Researcher: The target is nucleoid-associated protein V22_13980 from Planctomycetaceae.

Target sequence: MFKGLGDMAGLLKQAQEMQGKVRQMQSELEQLRVTGTAGAGMVTVEATGHQQVLSIQIDPSLLNDPDADMISELTVAAVNDALSKAKEASQERMSQLTGGLDMSSFGGLLGGMGGGN

Starting antibody Fv, numbered sequentially along each chain: VH: EVQLQESGPSLVKPSQTLSLTCSVTGDSVTSEAWSWIRKFPGNKLEYMGYINYSGSPSYHPSLKSRISITRDTSKNQYYLQLNSVTTEDTATYYCASGFGNVWGAGTTVTVSS VL: DIVLTQSPATLSVTPGDSVSLSCRASQSVSFFLHWYQQKSHESPRLLIKYATKRVSGIPSRFSGSGSGTDFTLSINSVETEDFGMYFCQQSYGDIATFGGGTKLEIK

Here is the predicted structure of the unmutated complex.
Amino acid sequence: MFKGLGDMAGLLKQAQEMQGKVRQMQSELEQLRVTGTAGAGMVTVEATGHQQVLSIQIDPSLLNDPDADMISELTVAAVNDALSKAKEASQERMSQLTGGLDMSSFGGLLGGMGGGN
Amino acid sequence: EVQLQESGPSLVKPSQTLSLTCSVTGDSVTSEAWSWIRKFPGNKLEYMGYINYSGSPSYHPSLKSRISITRDTSKNQYYLQLNSVTTEDTATYYCASGFGNVWGAGTTVTVSS
Amino acid sequence: DIVLTQSPATLSVTPGDSVSLSCRASQSVSFFLHWYQQKSHESPRLLIKYATKRVSGIPSRFSGSGSGTDFTLSINSVETEDFGMYFCQQSYGDIATFGGGTKLEIK
């Protein structure tokens, strides 16, 4: 026998709970801060968990005998280090918010949530 | 022109905290990054970490749980604190500018009972 | 960690010989590779920075070459004052790392 209304109410509640978890994760990633560095402290980059670069600090000693190629290469290295750390922190945070590794219990609900709004 | 001088104990007991001071003259501790480097018996060098010009530290991954590098801009000094030392921390400790442009004279620290 | 492998571990030479010391990185460090000399009871001294740039006051018999993963320190006509330890160091990543060193000793 079909229990359609009861089953739809349960699925809707699960969808609403997952939407809440996704919003919580996005808010936490925006507040998350990571630091990338290169050149033994010559360039330091701060980024968010969303991989948005917020600041770049360049050691003043690089300006005493400036070399644009050197500064650019260290900056690329520091930015990439920050973005890599942001990616790792984002993946770890997602795992914590979804209750670990039991993704099969939701059958694709997470995929639907990512596309639905 | 830049000169660095380490100071602190030469003997520390296991499980205690090693605290060293680097005094900087000829330049400001805020003008660049400043580092701690140690040399083990057997001629192996380890870059322990640094404090950058704005006061943000970074540490060797193997030391992160027990190292702290700080500074005092009014005294023009920066510091190493290494917690829970063992005999494997016996080394000559150097302060240095940046990646190693200028080095202090070094101070030998022995960890033993 | 970026691992630096120095070879040979020991190099025995007569003053006047020319020598080359090798440093190999486990991944590219571009030109962010530095060379140090350390004599007994002294602090390390920076010889070559950024692979090829000799530091002011360092004798011209010292030169550096290479980029990426393979680097060489050359000493043209070794003098008696040159004997000691030589270390390479990379400063491309978060934390600098050192090679294991090459001991230059008199034959």

All structures and binding outcomes here are computed, not measured.

The first trial pairs VH Tyr50Val with VL Tyr92Phe. VH Tyr50 rests against target Ala40 and Gly41, while VL Tyr92 contacts target Ala77 and makes a backbone hydrogen bond to Gly39. What happens?

Modeller: The modelled interaction gets weaker, so the starting design remains the baseline. VL Phe92 keeps both contacts, but VH Val50 only grazes target Ala40. Valine is probably too short to cover that loop, though the mutations are not separated.

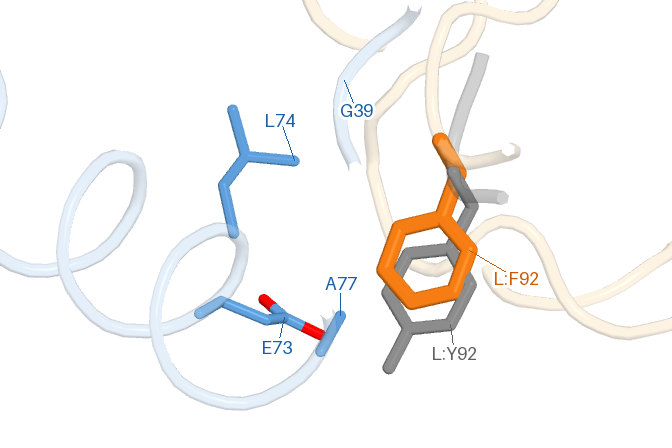
VL Tyr92Phe near target Gly39, Glu73, Leu74 and Ala77, with the old side chain gray, the new one orange and target residues blue. Each close-up shows one of several predicted models, with close polar atoms joined by dashes; a bond that most other predictions lack is treated as absent in the text.

Researcher: What about VH Glu32His with VL Phe31Asp? The glutamate skims target Asp59 and Ser61, and the phenylalanine lies against target Met70.

Modeller: The predicted effect is neutral, and the baseline stays. VH His32 settles against target Ser61, while VL Asp31 has no stable contact and VH Phe99 leaves target Met42. Gains and losses may cancel.

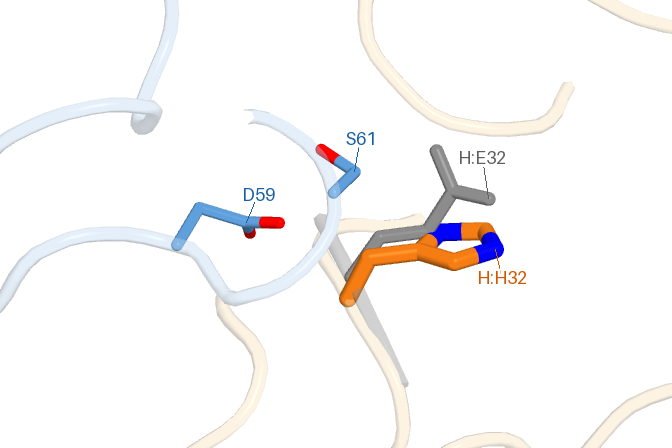
VH Glu32His beside target Asp59 and Ser61.

Researcher: And VH Glu32Arg with VH Ala33Leu? Beside that same glutamate in CDR-H1, the alanine's backbone hydrogen-bonds to target Asp59.

Modeller: This is expected to be a stronger binder, and it becomes the baseline. VH Arg32 contacts target Ser61. VH Leu33 keeps the backbone bond and reaches target Gly41, although VH Ser54 loses its hydrogen bond to target Gln57. Added packing and removal of a negative charge near target Asp59 could both help.

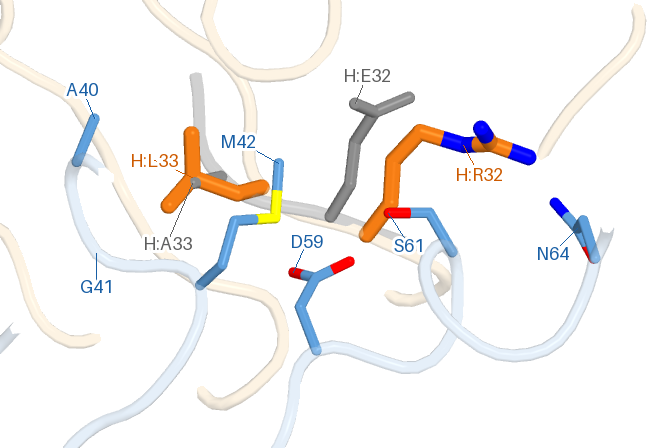
VH Ala33Leu and Glu32Arg near target Gly41, Asp59 and Ser61.

Researcher: How about VH Ser31Tyr with VL Phe31Tyr? The serine brushes target Pro60 and Ser61, and the phenylalanine now contacts target Met70 and Glu73.

Modeller: The modelled interaction is about the same, so neither is kept. VH Tyr31 only grazes target Pro60. VL Tyr31 contacts target Met70 and hydrogen-bonds to its backbone, perhaps just compensating for leaving Glu73.

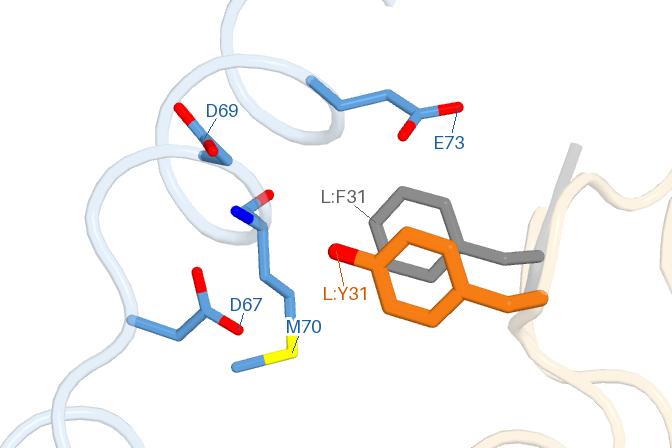
VL Phe31Tyr near target Met70 and Glu73.

Researcher: What do VH Tyr50Gly and Tyr53Gly do? In CDR-H2, the first ring covers target Ala40 and Gly41, the second target Gln57, Asp59 and Pro60.

Modeller: The predicted effect is strongly negative, and the baseline stands. VH Gly50 has no lasting contact, and VH Gly53 merely brushes target Asp59. VH Phe99 picks up target Gly39 and Ala40, but apparently cannot replace two broad aromatic surfaces.

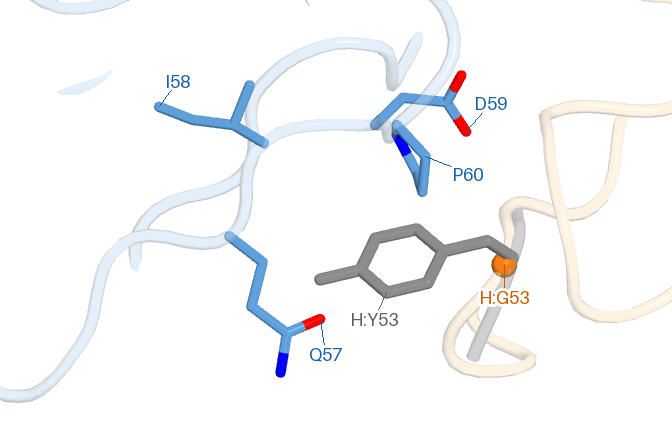
VH Tyr53Gly beside target Gln57, Ile58, Asp59 and Pro60.

Researcher: And VL Phe31Arg with VL Phe32Leu? Both CDR-L1 rings contact Met70 and Glu73 on a target helix, and VL Phe32 also reaches Leu74.

Modeller: Predicted binding hardly changes, and neither is kept. VL Arg31 retains target Met70 and forms a salt bridge with Glu73. VL Leu32 holds target Met70 and Leu74 but loses Glu73, which may offset the new charge pair.

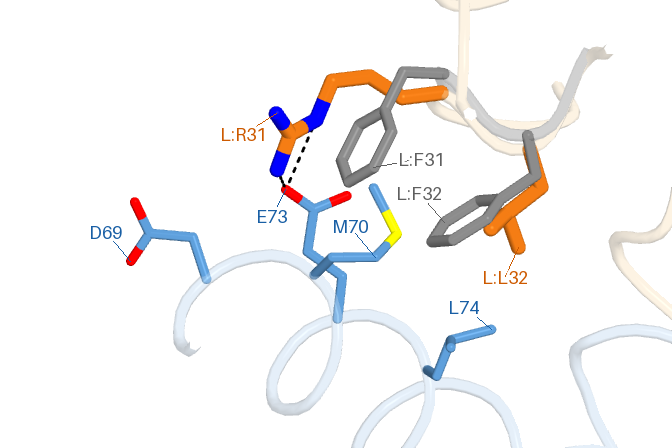
VL Phe32Leu and Phe31Arg near target Met70, Glu73 and Leu74.

Researcher: What about VH Leu33Gln with VH Tyr53Leu? The leucine contacts target Gly41 and bonds to Asp59 through its backbone, while the tyrosine spans target Gln57, Asp59 and Pro60.

Modeller: The modelled interaction gets much weaker, so both are dropped. VH Gln33 keeps its contacts, adding target Met42 and a hydrogen bond to the Ala40 backbone. However, VH Leu53 retains only target Gln57, and VH Arg32 leaves target Ser61. Losing the flat ring is the likelier cause.

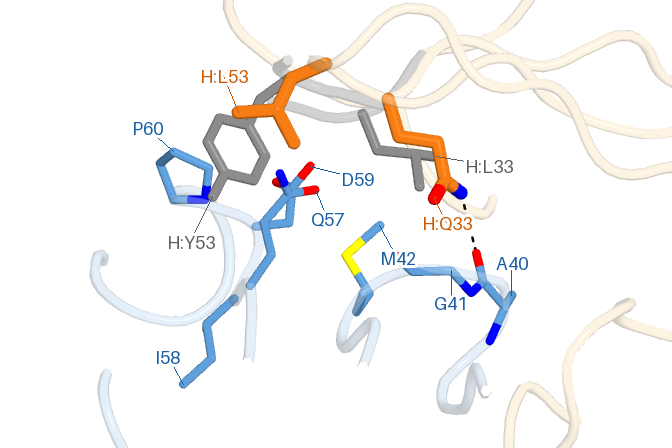
VH Leu33Gln and Tyr53Leu near target Ala40, Gly41, Gln57 and Pro60.

Researcher: How does VH Tyr50Gln fare with VL Ser30Thr? The tyrosine covers target Ala40 and Gly41, and the serine hydrogen-bonds to target Glu73.

Modeller: This is expected to be a much weaker binder, and the baseline stays. VH Gln50 trades ring packing for a hydrogen bond to the target Ala40 backbone, and VL Thr30 makes no stable contact. VL Asp94 also leaves target Thr37 and lies near the like-charged Asp81. Any of these could contribute.

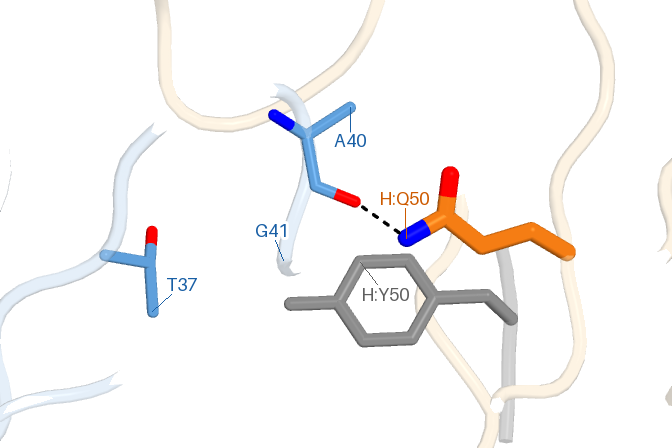
VH Tyr50Gln near target Thr37, Ala40 and Gly41.

Researcher: And VH Leu33Gly with VH Phe99Leu? The leucine's side chain meets target Gly41, and the CDR-H3 phenylalanine meets target Met42.

Modeller: The predicted effect is neutral, leaving the baseline in place. VH Gly33 keeps only the backbone bond to target Asp59. VH Leu99 contacts target Met42 and Ser61, and VH Ser54 regains its bond to target Gln57, possibly balancing the lost packing.

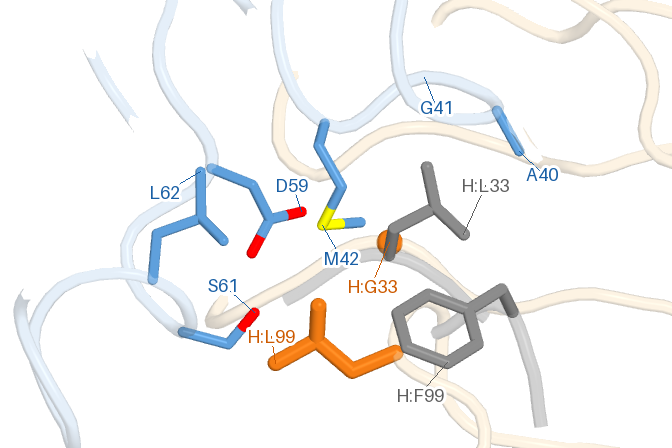
VH Leu33Gly and Phe99Leu near target Gly41, Met42, Asp59 and Ser61.

Researcher: What of VH Asn52Ser with VL Ser91His? The asparagine skims target Thr44 and Gln57. The CDR-L3 serine makes backbone-to-backbone hydrogen bonds with target Gly39 and Ala40.

Modeller: The modelled interaction gets weaker, and both are discarded. VH Ser52 has no lasting contact. VL His91 adds packing and another hydrogen bond at target Gly39 but loses the Ala40 bond, and VL Asp94 approaches target Asp81. The larger side chain may disturb how the loops meet.

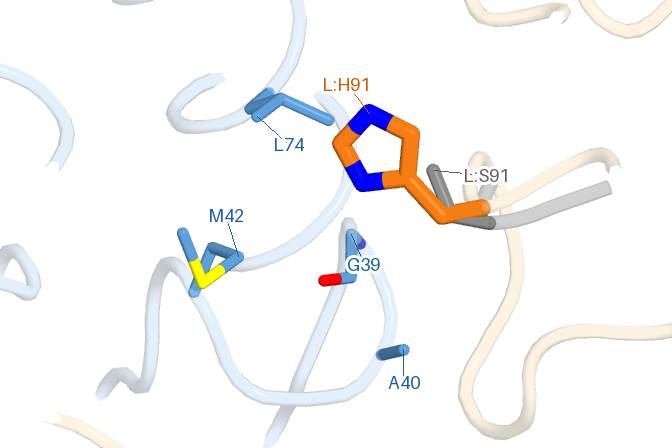
VL Ser91His near target Gly39, Ala40, Met42 and Leu74.

Researcher: What happens with VH Tyr53Arg and Ser54Val? The tyrosine lies across target Gln57, Asp59 and Pro60, and the serine brushes Gln57.

Modeller: The predicted effect is strongly negative, so the baseline holds. VH Arg53 contacts only target Pro60, with no salt bridge to Asp59. VH Val54 has no stable contact, and VH Arg32 leaves target Ser61. This patch seems to suit a ring better than a flexible charged chain.

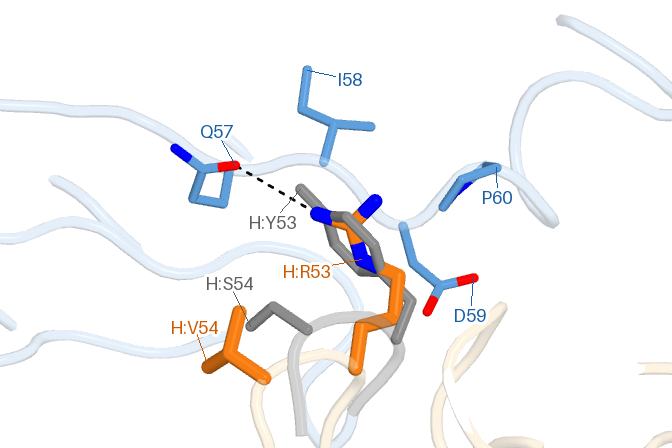
VH Tyr53Arg and Ser54Val near target Gln57, Asp59 and Pro60.

Researcher: And VH Asn52Leu with VL Lys49Arg? The asparagine lightly touches target Thr44 and Gln57, and the framework lysine forms a salt bridge with target Asp65.

Modeller: This is expected to be a weaker binder, and neither is kept. VH Leu52 nestles against target Gly41 and Thr44, and VL Arg49 preserves the salt bridge. The contacts don't explain the decline.

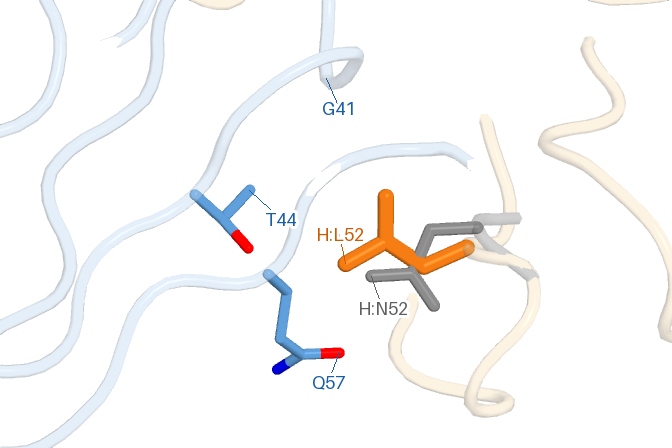
VH Asn52Leu near target Gly41, Thr44 and Gln57.

Researcher: How about VH Arg32Met with VH Tyr53Phe? The arginine contacts target Ser61, and the tyrosine covers target Gln57, Asp59 and Pro60.

Modeller: The modelled interaction is essentially unchanged, as is the baseline. VH Met32 still meets target Ser61, and VH Phe53 keeps the tyrosine's contacts and adds target Ile58. Neither the charge nor the hydroxyl appears essential.

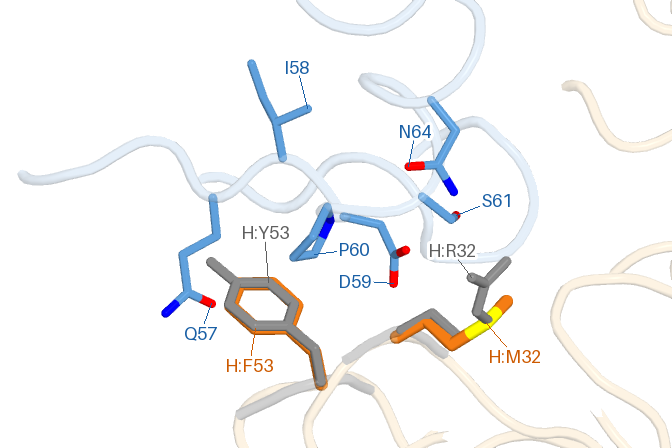
VH Tyr53Phe and Arg32Met near target Gln57, Ile58, Pro60 and Ser61.

Researcher: What about VL Phe31Arg with VL Gly93Thr? The phenylalanine contacts target Met70 and Glu73, and the glycine bonds backbone to backbone with target Gly39 and Ala40.

Modeller: The predicted effect is positive, making this the baseline. VL Arg31 forms a salt bridge with target Glu73, while VL Thr93 keeps only the Ala40 bond. The charge pair may pay off with VL Phe32 intact, or threonine may stiffen CDR-L3. Neither mutation is tested alone.

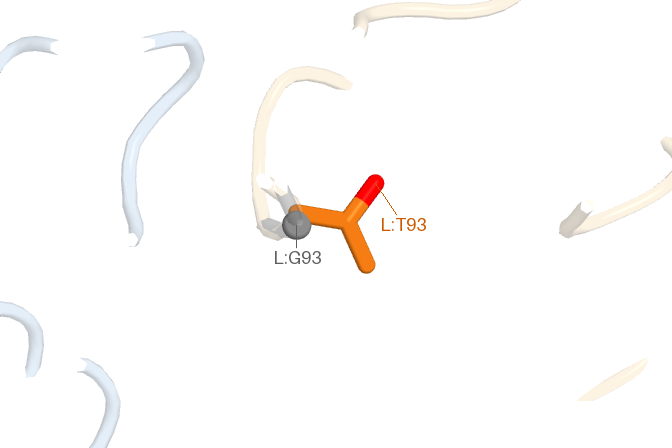
VL Gly93Thr, with no target residue near enough to be drawn.

Researcher: And VL Ser30Met with VL Phe32Leu? The serine hydrogen-bonds to target Glu73, and the ring contacts target Met70, Glu73 and Leu74.

Modeller: The modelled interaction gets weaker, so both are dropped. VL Met30 rests against target Glu73 without the hydrogen bond, VL Leu32 keeps only target Leu74, and VL Tyr92 loses its bond to target Gly39. A looser hold on the helix is a plausible cause.

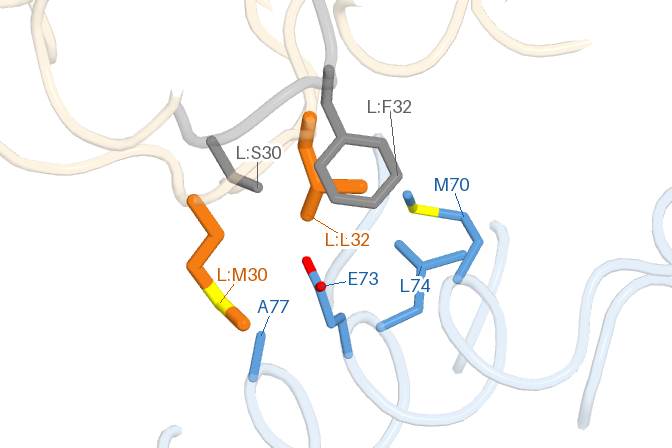
VL Phe32Leu and Ser30Met near target Met70, Glu73, Leu74 and Ala77.

Researcher: Which design is best overall?

Modeller: The one carrying VH Glu32Arg, VH Ala33Leu, VL Phe31Arg and VL Gly93Thr. It is expected to be a much stronger binder than the start, and its interface is confidently predicted.

Final sequences: VH: EVQLQESGPSLVKPSQTLSLTCSVTGDSVTSRLWSWIRKFPGNKLEYMGYINYSGSPSYHPSLKSRISITRDTSKNQYYLQLNSVTTEDTATYYCASGFGNVWGAGTTVTVSS VL: DIVLTQSPATLSVTPGDSVSLSCRASQSVSRFLHWYQQKSHESPRLLIKYATKRVSGIPSRFSGSGSGTDFTLSINSVETEDFGMYFCQQSYTDIATFGGGTKLEIK

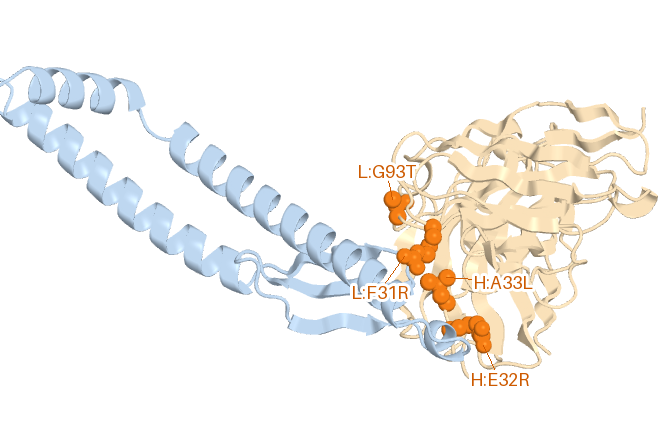
The final complex, with the target pale blue, the binder pale orange and side chains that differ from the start as orange spheres.

Researcher: What does this target want from a binder?

Modeller: The predictions favor aromatic rings at VH 50, over target Ala40 and Gly41, and at VH 53, over target Gln57, Asp59 and Pro60. Every trial removing either ring weakens the modelled interaction, though always alongside another mutation. Arginine or methionine suits VH 32 beside target Ser61, and VH Leu33 adds packing to a backbone bond with target Asp59.

At the target helix, they favor VL Ser30 and Arg31 pairing with Glu73, and VL Phe32 covering Met70 and Leu74. VL 91 to 93 hold target Gly39 and Ala40 through backbone bonds, with a small serine at 91 and threonine at 93.

They argue against replacing either CDR-H2 ring with a nonaromatic side chain, giving up the VL Ser30 hydrogen bond, or adding bulk at VL 91.